# Substitutions in a nanobody against Mini-ribonuclease 3

Target, Mini-ribonuclease 3 from Bacillota: MPVQTLAYIGDAVYELFVRQLVLSKHRAKPGRLHSLSIQYAKAVYQAAAALRILDLLTETEKNILLRGRNADPGTIAKNASPQEYRWASGLESLLGYLHLSGEHERLEELLLLIVEEGKDHASGQ

Starting nanobody (VHH): QVQLQESGGGLVQAGGSLRLSCAVSGSGFNIDLMGWYRQAPGKQREFVASILSSGNAVYRDSVKGRFTISRDNAKNTVYLQMNSLKPEDTAVYYCNAFAEPIDNPNSIEEYWGQGTQVTVSS

In silico complex, binder last:
């Protein structure tokens, strides 16, 4: 299956997870929930997530992510660098692969790591 | 060919600071992602920090607030400023870079440095 097709599915997988997460953490009207979910869905956020988990991937998973990153995107989002968009696409290809191959426990594990490690802690630790 | 050379490691007392540098040499590439990993004796190599050419940086939680990654795109050099060092930061620190060939930007290759020792004494 082409990596662009995997990314097509992975985009939906990621979006669903993010919306469920935001709903579980916030009591707000749909407009506010949408605004909160966009922060996780930005290419810059997804790129950062891919970078953080790269060393936690199996060789197969890393290969799929890099193939998705390397694929020609055709169109690049206006508010992200080409590199950020490519790494975000790589992440979506990996998530799509895990979903379609039935690796649901691994998929959830990675998604939880992405949102927990992706929080901005300006004070650091 | 792309080559990575780390510098700036050494021995420092706990609470001290070190600044690591990694220069990427070679031509025919744009350097996309640069970063730092570390490996302590008997442990698996672990992510420390990375930074895209855009300046977007990510950190391992245990170093956030103490370490700062930065890069000079003109020199293809990445830096790791390490403050408030602890004995558990003792490791060999490896520079890592992902390079896109200028004539094939839909491809990317990963490169590693030889490592530089950081030792933090109590």

Residues are numbered sequentially along each chain, not by an antibody scheme. Nothing here is measured: the structures are computed, and changes in binding reflect how a predictive model rates each variant's interface.

The site is mostly helical. Target Val44, Ala47, Ala48, Leu51, Leu54, Leu66 and Trp87 offer a nonpolar surface, with the charged Arg52, Asp55, Lys62, Arg69, Glu84 and Arg86 around it. The starting nanobody meets this surface with Leu33 in CDR1, Leu52 and Val58 in CDR2, and Phe98 in CDR3. Its Asp32 and Glu100 form salt bridges with target Arg69, and its Glu110 pairs with target Lys62. Framework residues Tyr37 and Phe47 touch target Asp55.

## Design 1: L52R

L52R, in CDR2, is predicted to be very harmful. The original leucine rests against target Leu51 and Glu84, whereas the arginine variant cannot be placed reliably on the target. Although arginine could in principle pair with that glutamate, its long, charged side chain probably suits this partly nonpolar spot poorly. Leu52 stays.

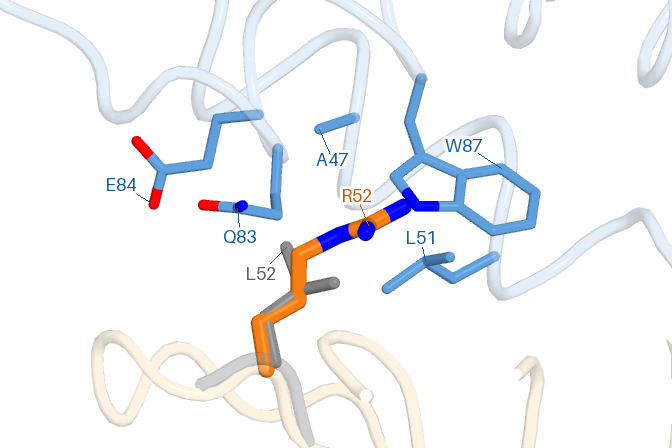
L52R laid onto the earlier pose, with the old side chain gray, the new one orange, and target Ala47, Leu51, Gln83, Glu84 and Trp87 blue. The close-ups each come from a single predicted structure, whose polar contacts are dashed; only those that persist from model to model count as bonds in the text.

## Design 2: V58D and E110D

Together, V58D in CDR2 and E110D in CDR3 are predicted to be severely damaging. Before the change, Val58 touches target Ala48, Leu51 and Arg52, and binder Glu110 pairs with target Lys62. Afterward, no dependable binding arrangement emerges. A charge against nonpolar residues, a shorter reach toward the lysine, or both could be responsible. Neither substitution is kept.

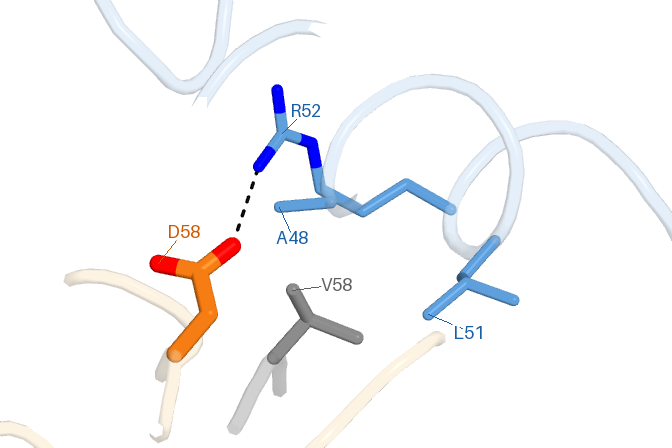
V58D beside target Ala48, Leu51 and Arg52.

## Design 3: I108L

The CDR3 substitution I108L is predicted to be harmless, with no clear gain. Isoleucine lies against target Arg69 and Asn70, and leucine against Arg69 and Trp87. Meanwhile, binder Phe98 loses its packing with target Trp87, as does binder Glu100 with target Arg69. This looks like an even exchange, and the starting design remains the best so far.

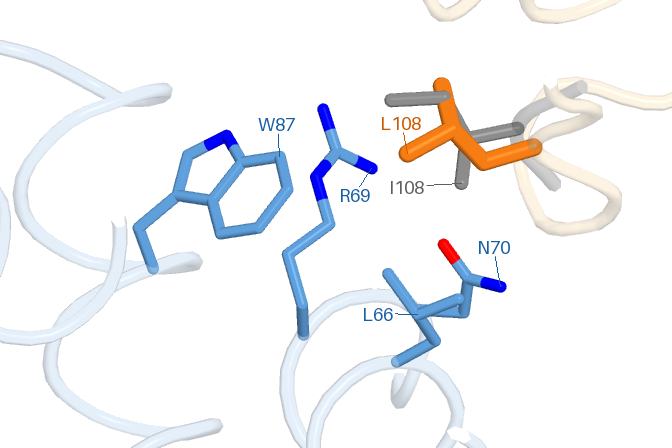
I108L among target Leu66, Arg69, Asn70 and Trp87.

## Design 4: S53T and N106D

Combining S53T in CDR2 with N106D in CDR3 is predicted to be tolerated, leaving the outcome about level. Serine and threonine both only graze target Gln83. Binder Asn106 touches target Asp72 and hydrogen-bonds to Arg86, while aspartate forms a salt bridge with that arginine. Trading one polar partnership for another seems to add little, and the pair is dropped.

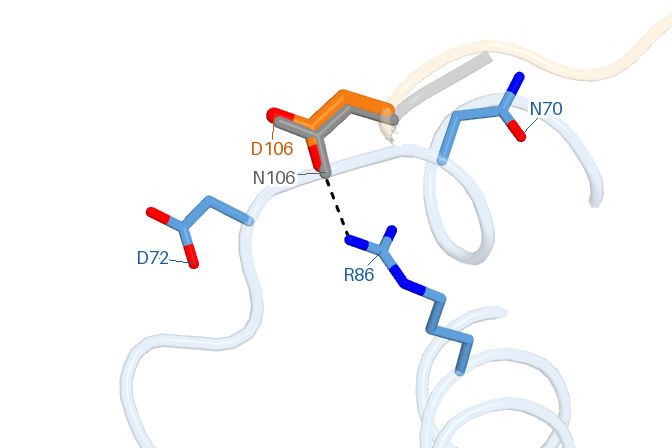
N106D near target Asn70, Asp72 and Arg86.

## Design 5: L33P

In CDR1, L33P is predicted to be helpful. Proline covers target Leu51 and Trp87, as leucine does, so the differences lie elsewhere. Binder Pro105 and Ile108 gain backbone hydrogen bonds with target Arg86 and Asn70, respectively. Binder Asp32 loses its bonds to target Arg69 and Trp87, and binder Val58 leaves target Leu51.

Proline restricts the backbone and may seat the nanobody in a way that favors CDR3. This becomes the best design so far.

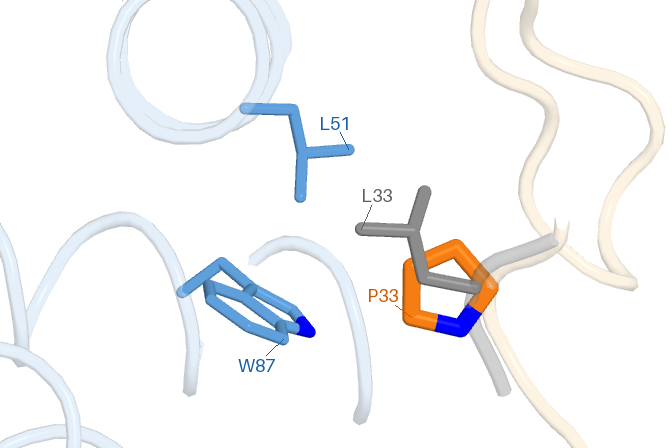
L33P against target Leu51 and Trp87.

## Design 6: D32Y

Added to the Pro33 design, D32Y is predicted to be highly damaging. Here the CDR1 aspartate only leans on target Gln83, yet with tyrosine the nanobody has no trustworthy placement. The ring may be too large for this spot, or the lost charge may matter. Asp32 is retained.

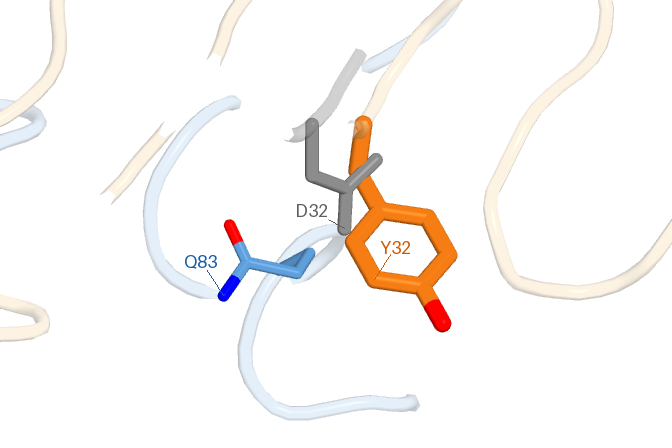
D32Y next to target Gln83.

## Design 7: D32T

At the same position, D32T is predicted to be harmful. Threonine preserves the contact with target Gln83, but binder Pro105 loses its backbone hydrogen bond with target Arg86. Since a small replacement also falls short, bulk is unlikely to be the whole explanation, and a negative charge may suit this arginine-bearing surface. The substitution is discarded.

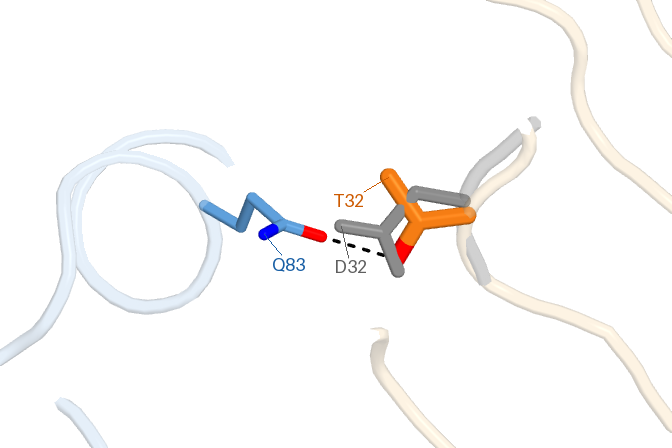
D32T next to target Gln83.

## Design 8: S107D and I108F

The CDR3 pair S107D and I108F is predicted to be damaging. Ser107 brushes target Asn70, while aspartate finds no lasting partner. Binder Ile108 lies on target Arg69 and Asn70, with a backbone hydrogen bond to the latter, while phenylalanine lies on target Asn63 and Leu66.

The nanobody shifts, gaining contacts with target Gln83 and Arg69 but losing others with Glu84, Arg86 and Trp87. The larger ring may drive this move, though the substitutions are not separated. Both are set aside.

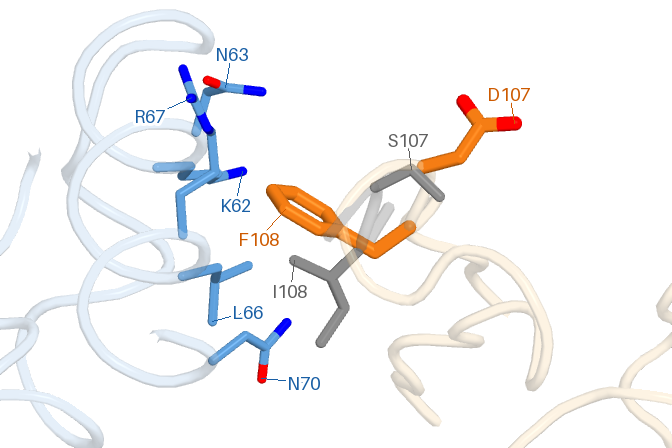
I108F and S107D, with the old binder laid onto the new pose, near target Lys62, Asn63, Leu66, Arg67 and Asn70.

## Design 9: S54N and E100M

S54N in CDR2 with E100M in CDR3 is predicted to be strongly harmful. Asparagine keeps the serine's hydrogen bond to target Glu84. Methionine gives up the glutamate's salt bridge with target Arg69 and only skims Arg69 and Gln83. The missing charge pair is the likelier cause, although S54N may contribute. The best design so far still carries L33P alone.

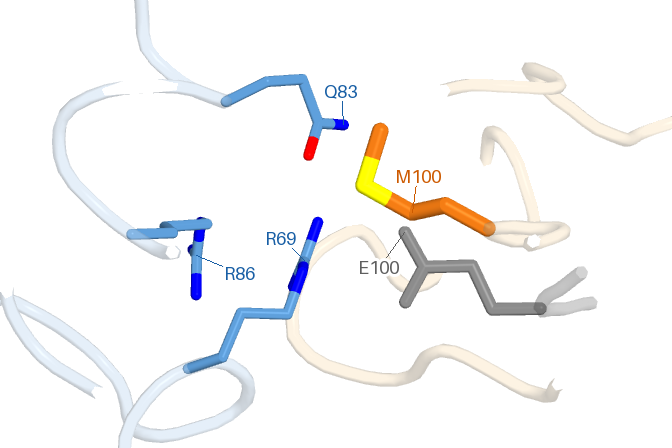
E100M near target Arg69, Gln83 and Arg86.

## Design 10: P33L and N56L

The reversion P33L, together with N56L in CDR2, is predicted to be advantageous. In the Pro33 design, Asn56 hydrogen-bonds to target Glu84. Leucine instead settles on target Val44, Ala47 and Ala48, small nonpolar residues that plausibly suit an aliphatic partner.

Binder position 33 still covers target Leu51 and Trp87, and binder Asp32 recovers its bonds to target Arg69 and Trp87. Framework contacts rearrange around target Arg52 and Asp55, and binder Phe98 leaves target Trp87.

This is now the best design so far. It differs from the start only by N56L, so its advantage over the start belongs to that substitution.

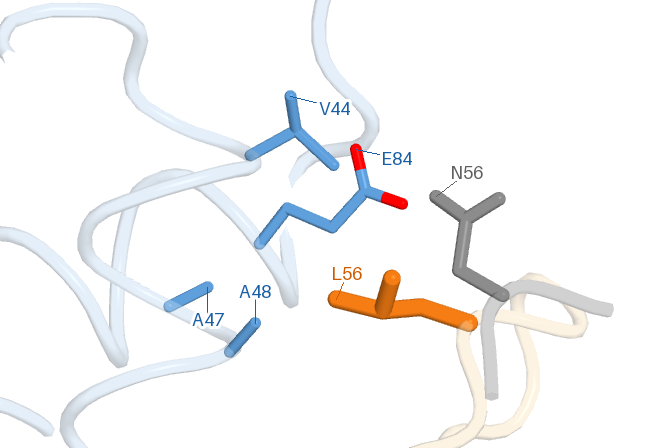
N56L beside target Val44, Ala47, Ala48 and Glu84.

## Design 11: L33P and E100D

On the Leu56 design, L33P plus E100D is predicted to be tolerated, without improvement. Proline keeps the contacts with target Leu51 and Trp87. Aspartate retains the salt bridge to target Arg69 and adds bonds to Arg86 and Gln83. The nanobody shifts, and CDR3 gains backbone hydrogen bonds with target Asn70 while binder Asp32 loses its contacts. Gains and losses appear to cancel, and neither substitution is carried forward.

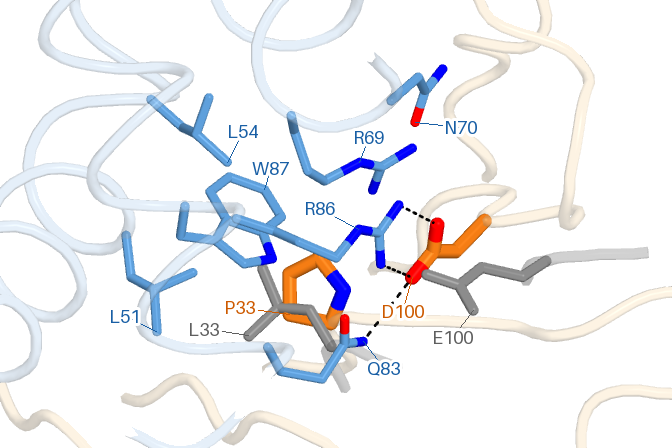
E100D and L33P with target Leu51, Arg69, Gln83, Arg86 and Trp87.

## Design 12: V58T

V58T is predicted to be harmful. Valine spans target Ala48, Leu51 and Arg52, but threonine holds only Ala48. A renewed contact between binder Phe98 and target Trp87 does not compensate. Threonine resembles valine in shape, with a hydroxyl replacing a methyl, which suggests that this CDR2 position needs nonpolar character. Val58 stays.

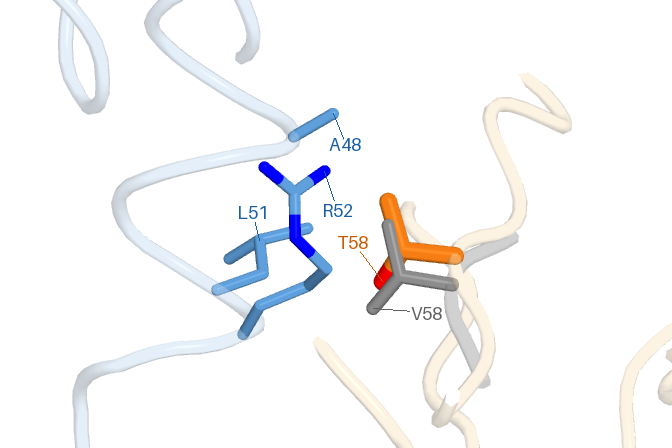
V58T beside target Ala48, Leu51 and Arg52.

## Design 13: Y59D and N106Y

Y59D in CDR2 and N106Y in CDR3 are jointly predicted to be harmless, changing little. Tyr59 has no stable contact, and aspartate scarcely reaches target Arg52. At binder position 106, tyrosine exchanges the hydrogen bond to target Arg86 for one to Asp72, and rests on target Asp72 and Pro73. This position seems able to use different partners. The best design so far is unchanged.

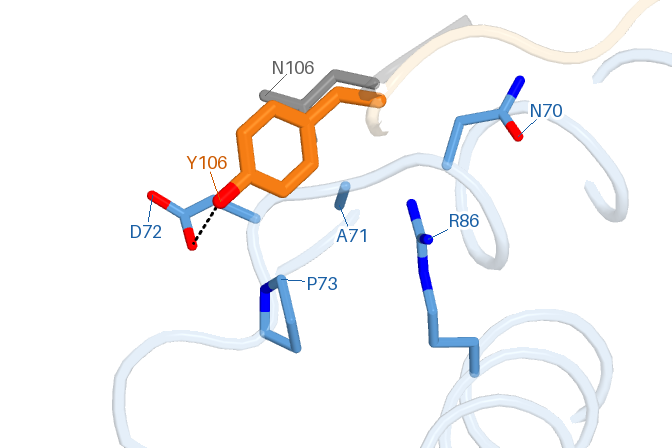
N106Y near target Asn70, Ala71, Asp72, Pro73 and Arg86.

## Design 14: L33V and E110L

Pairing L33V with E110L is predicted to be very damaging. Valine still meets target Leu51 and Trp87 and adds Leu54, but leucine at binder position 110 cannot keep the salt bridge with target Lys62. The nanobody shifts, gaining some contacts while its Leu52 leaves target Glu84 and its Phe98 leaves target Leu66. The lost charge pair is a plausible cause, though it is not tested alone. Both substitutions are dropped.

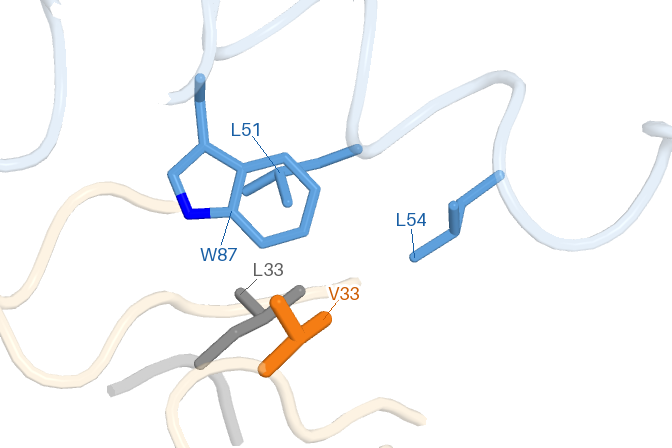
L33V against target Leu51, Leu54 and Trp87.

## Design 15: D32Y and L56E

D32Y with L56E is predicted to be severely harmful. Asp32 previously engages target Arg69, Gln83 and Trp87, and binder Leu56 covers target Val44, Ala47 and Ala48. The variant's placement is too uncertain to assign new contacts. D32Y already fares badly in Design 6, so any added cost of glutamate on a nonpolar patch remains an inference. Neither is kept.

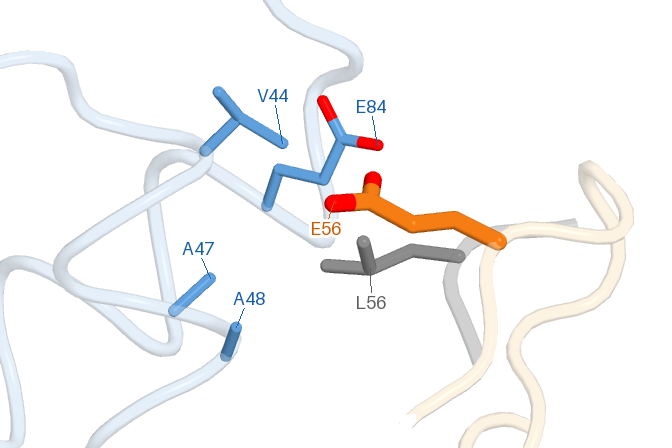
L56E laid onto the earlier pose, beside target Val44, Ala47, Ala48 and Glu84.

## Design 16: L56F and N106T

The combination of L56F and N106T is predicted to be highly damaging. Phenylalanine touches target Val44 and Ala48 but loses Ala47. Threonine swaps the hydrogen bond to target Arg86 for a backbone bond with Asn70. Because other designs tolerate changes at binder position 106, a poorly fitting ring is the likelier cause, but these modest contact changes do not explain so large a drop. The pair is discarded.

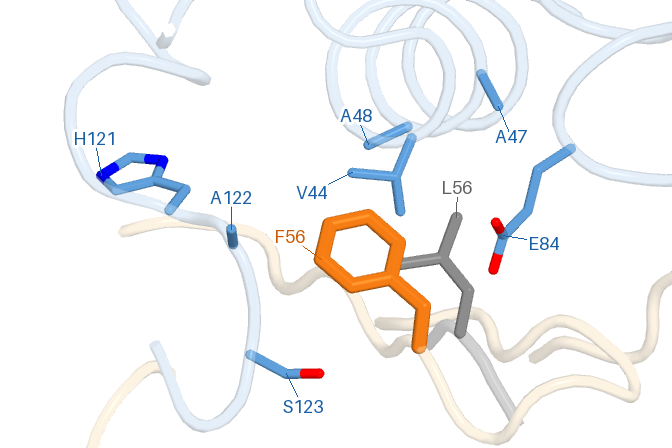
L56F with target Val44, Ala47, Ala48, Glu84 and His121.

## Design 17: D32S and V58W

Introduced together, D32S and V58W are predicted to be strongly harmful. No reliable complex emerges. Serine removes the charge that pairs with target Arg69, while tryptophan may crowd the space where valine meets target Ala48, Leu51 and Arg52. Either could account for the result, and both are set aside.

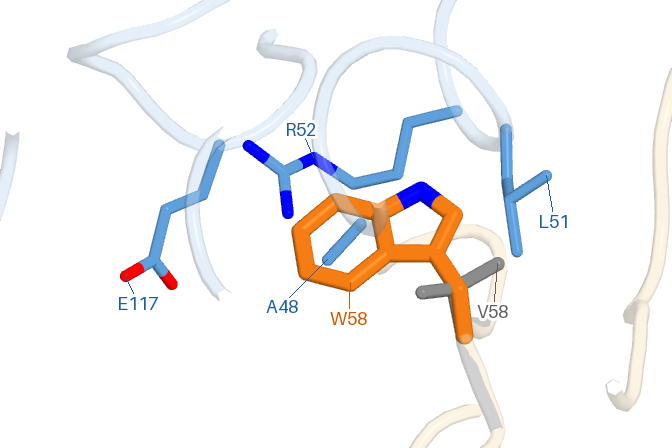
V58W laid onto the earlier pose, near target Ala48, Leu51, Arg52 and Glu117.

## Design 18: S50D

In CDR2, S50D is predicted to be damaging. Serine and aspartate each make only glancing contact with target Leu51, so the contacts offer no explanation. One possibility is the cost of shielding an unpaired charge from water beside a leucine. Ser50 stays.

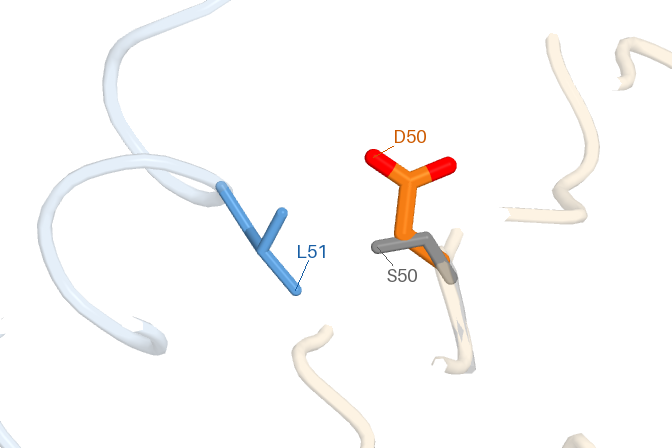
S50D next to target Leu51.

## The final design

The overall best is Design 10, whose only net substitution is N56L: QVQLQESGGGLVQAGGSLRLSCAVSGSGFNIDLMGWYRQAPGKQREFVASILSSGLAVYRDSVKGRFTISRDNAKNTVYLQMNSLKPEDTAVYYCNAFAEPIDNPNSIEEYWGQGTQVTVSS

Its predicted binding is far better than that of the start, and its interface is modelled with confidence. Alongside the Leu56 contacts, it includes a salt bridge from framework Lys64 to target Glu117 and a backbone hydrogen bond between binder Pro105 and target Arg86.

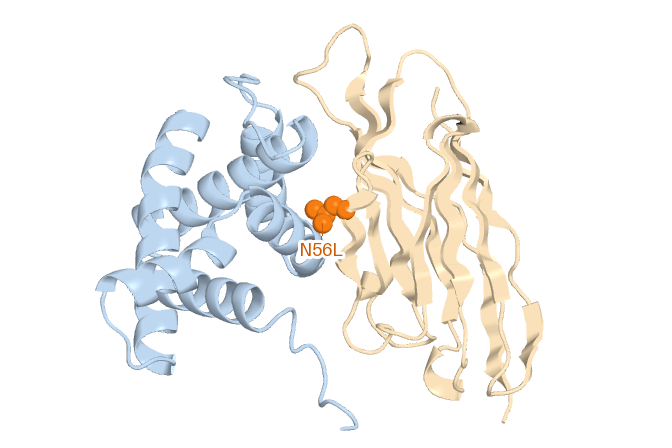
The final complex, with the target pale blue, the binder pale orange and the N56L side chain as orange spheres.

## What this target wants from a binder

The predictions favor moderately sized nonpolar side chains on the target's helices: binder Leu56 on target Val44, Ala47 and Ala48, with binder Leu33, Leu52 and Val58 around target Leu51. Binder Phe98 extends this coverage to target Leu54 and Leu66, though it is never varied. The predictions also favor acidic residues at binder positions 32 and 100, facing target Arg69, and glutamate at 110, facing target Lys62. The evidence for 100 and 110 comes only from paired substitutions.

There is some latitude in the binder. Aspartate or tyrosine at 106 is tolerated in the pairs tried, as is leucine alone at 108. Proline at 33 helps the starting design, but brings no gain alongside Leu56 and Asp100.

The predictions argue against arginine at binder position 52, aspartate at 50, a polar side chain at 58, and replacing Asp32. Designs with glutamate at 56 or aromatic rings at 56, 58 or 108 also fare worse, although each carries a second substitution that may share the blame.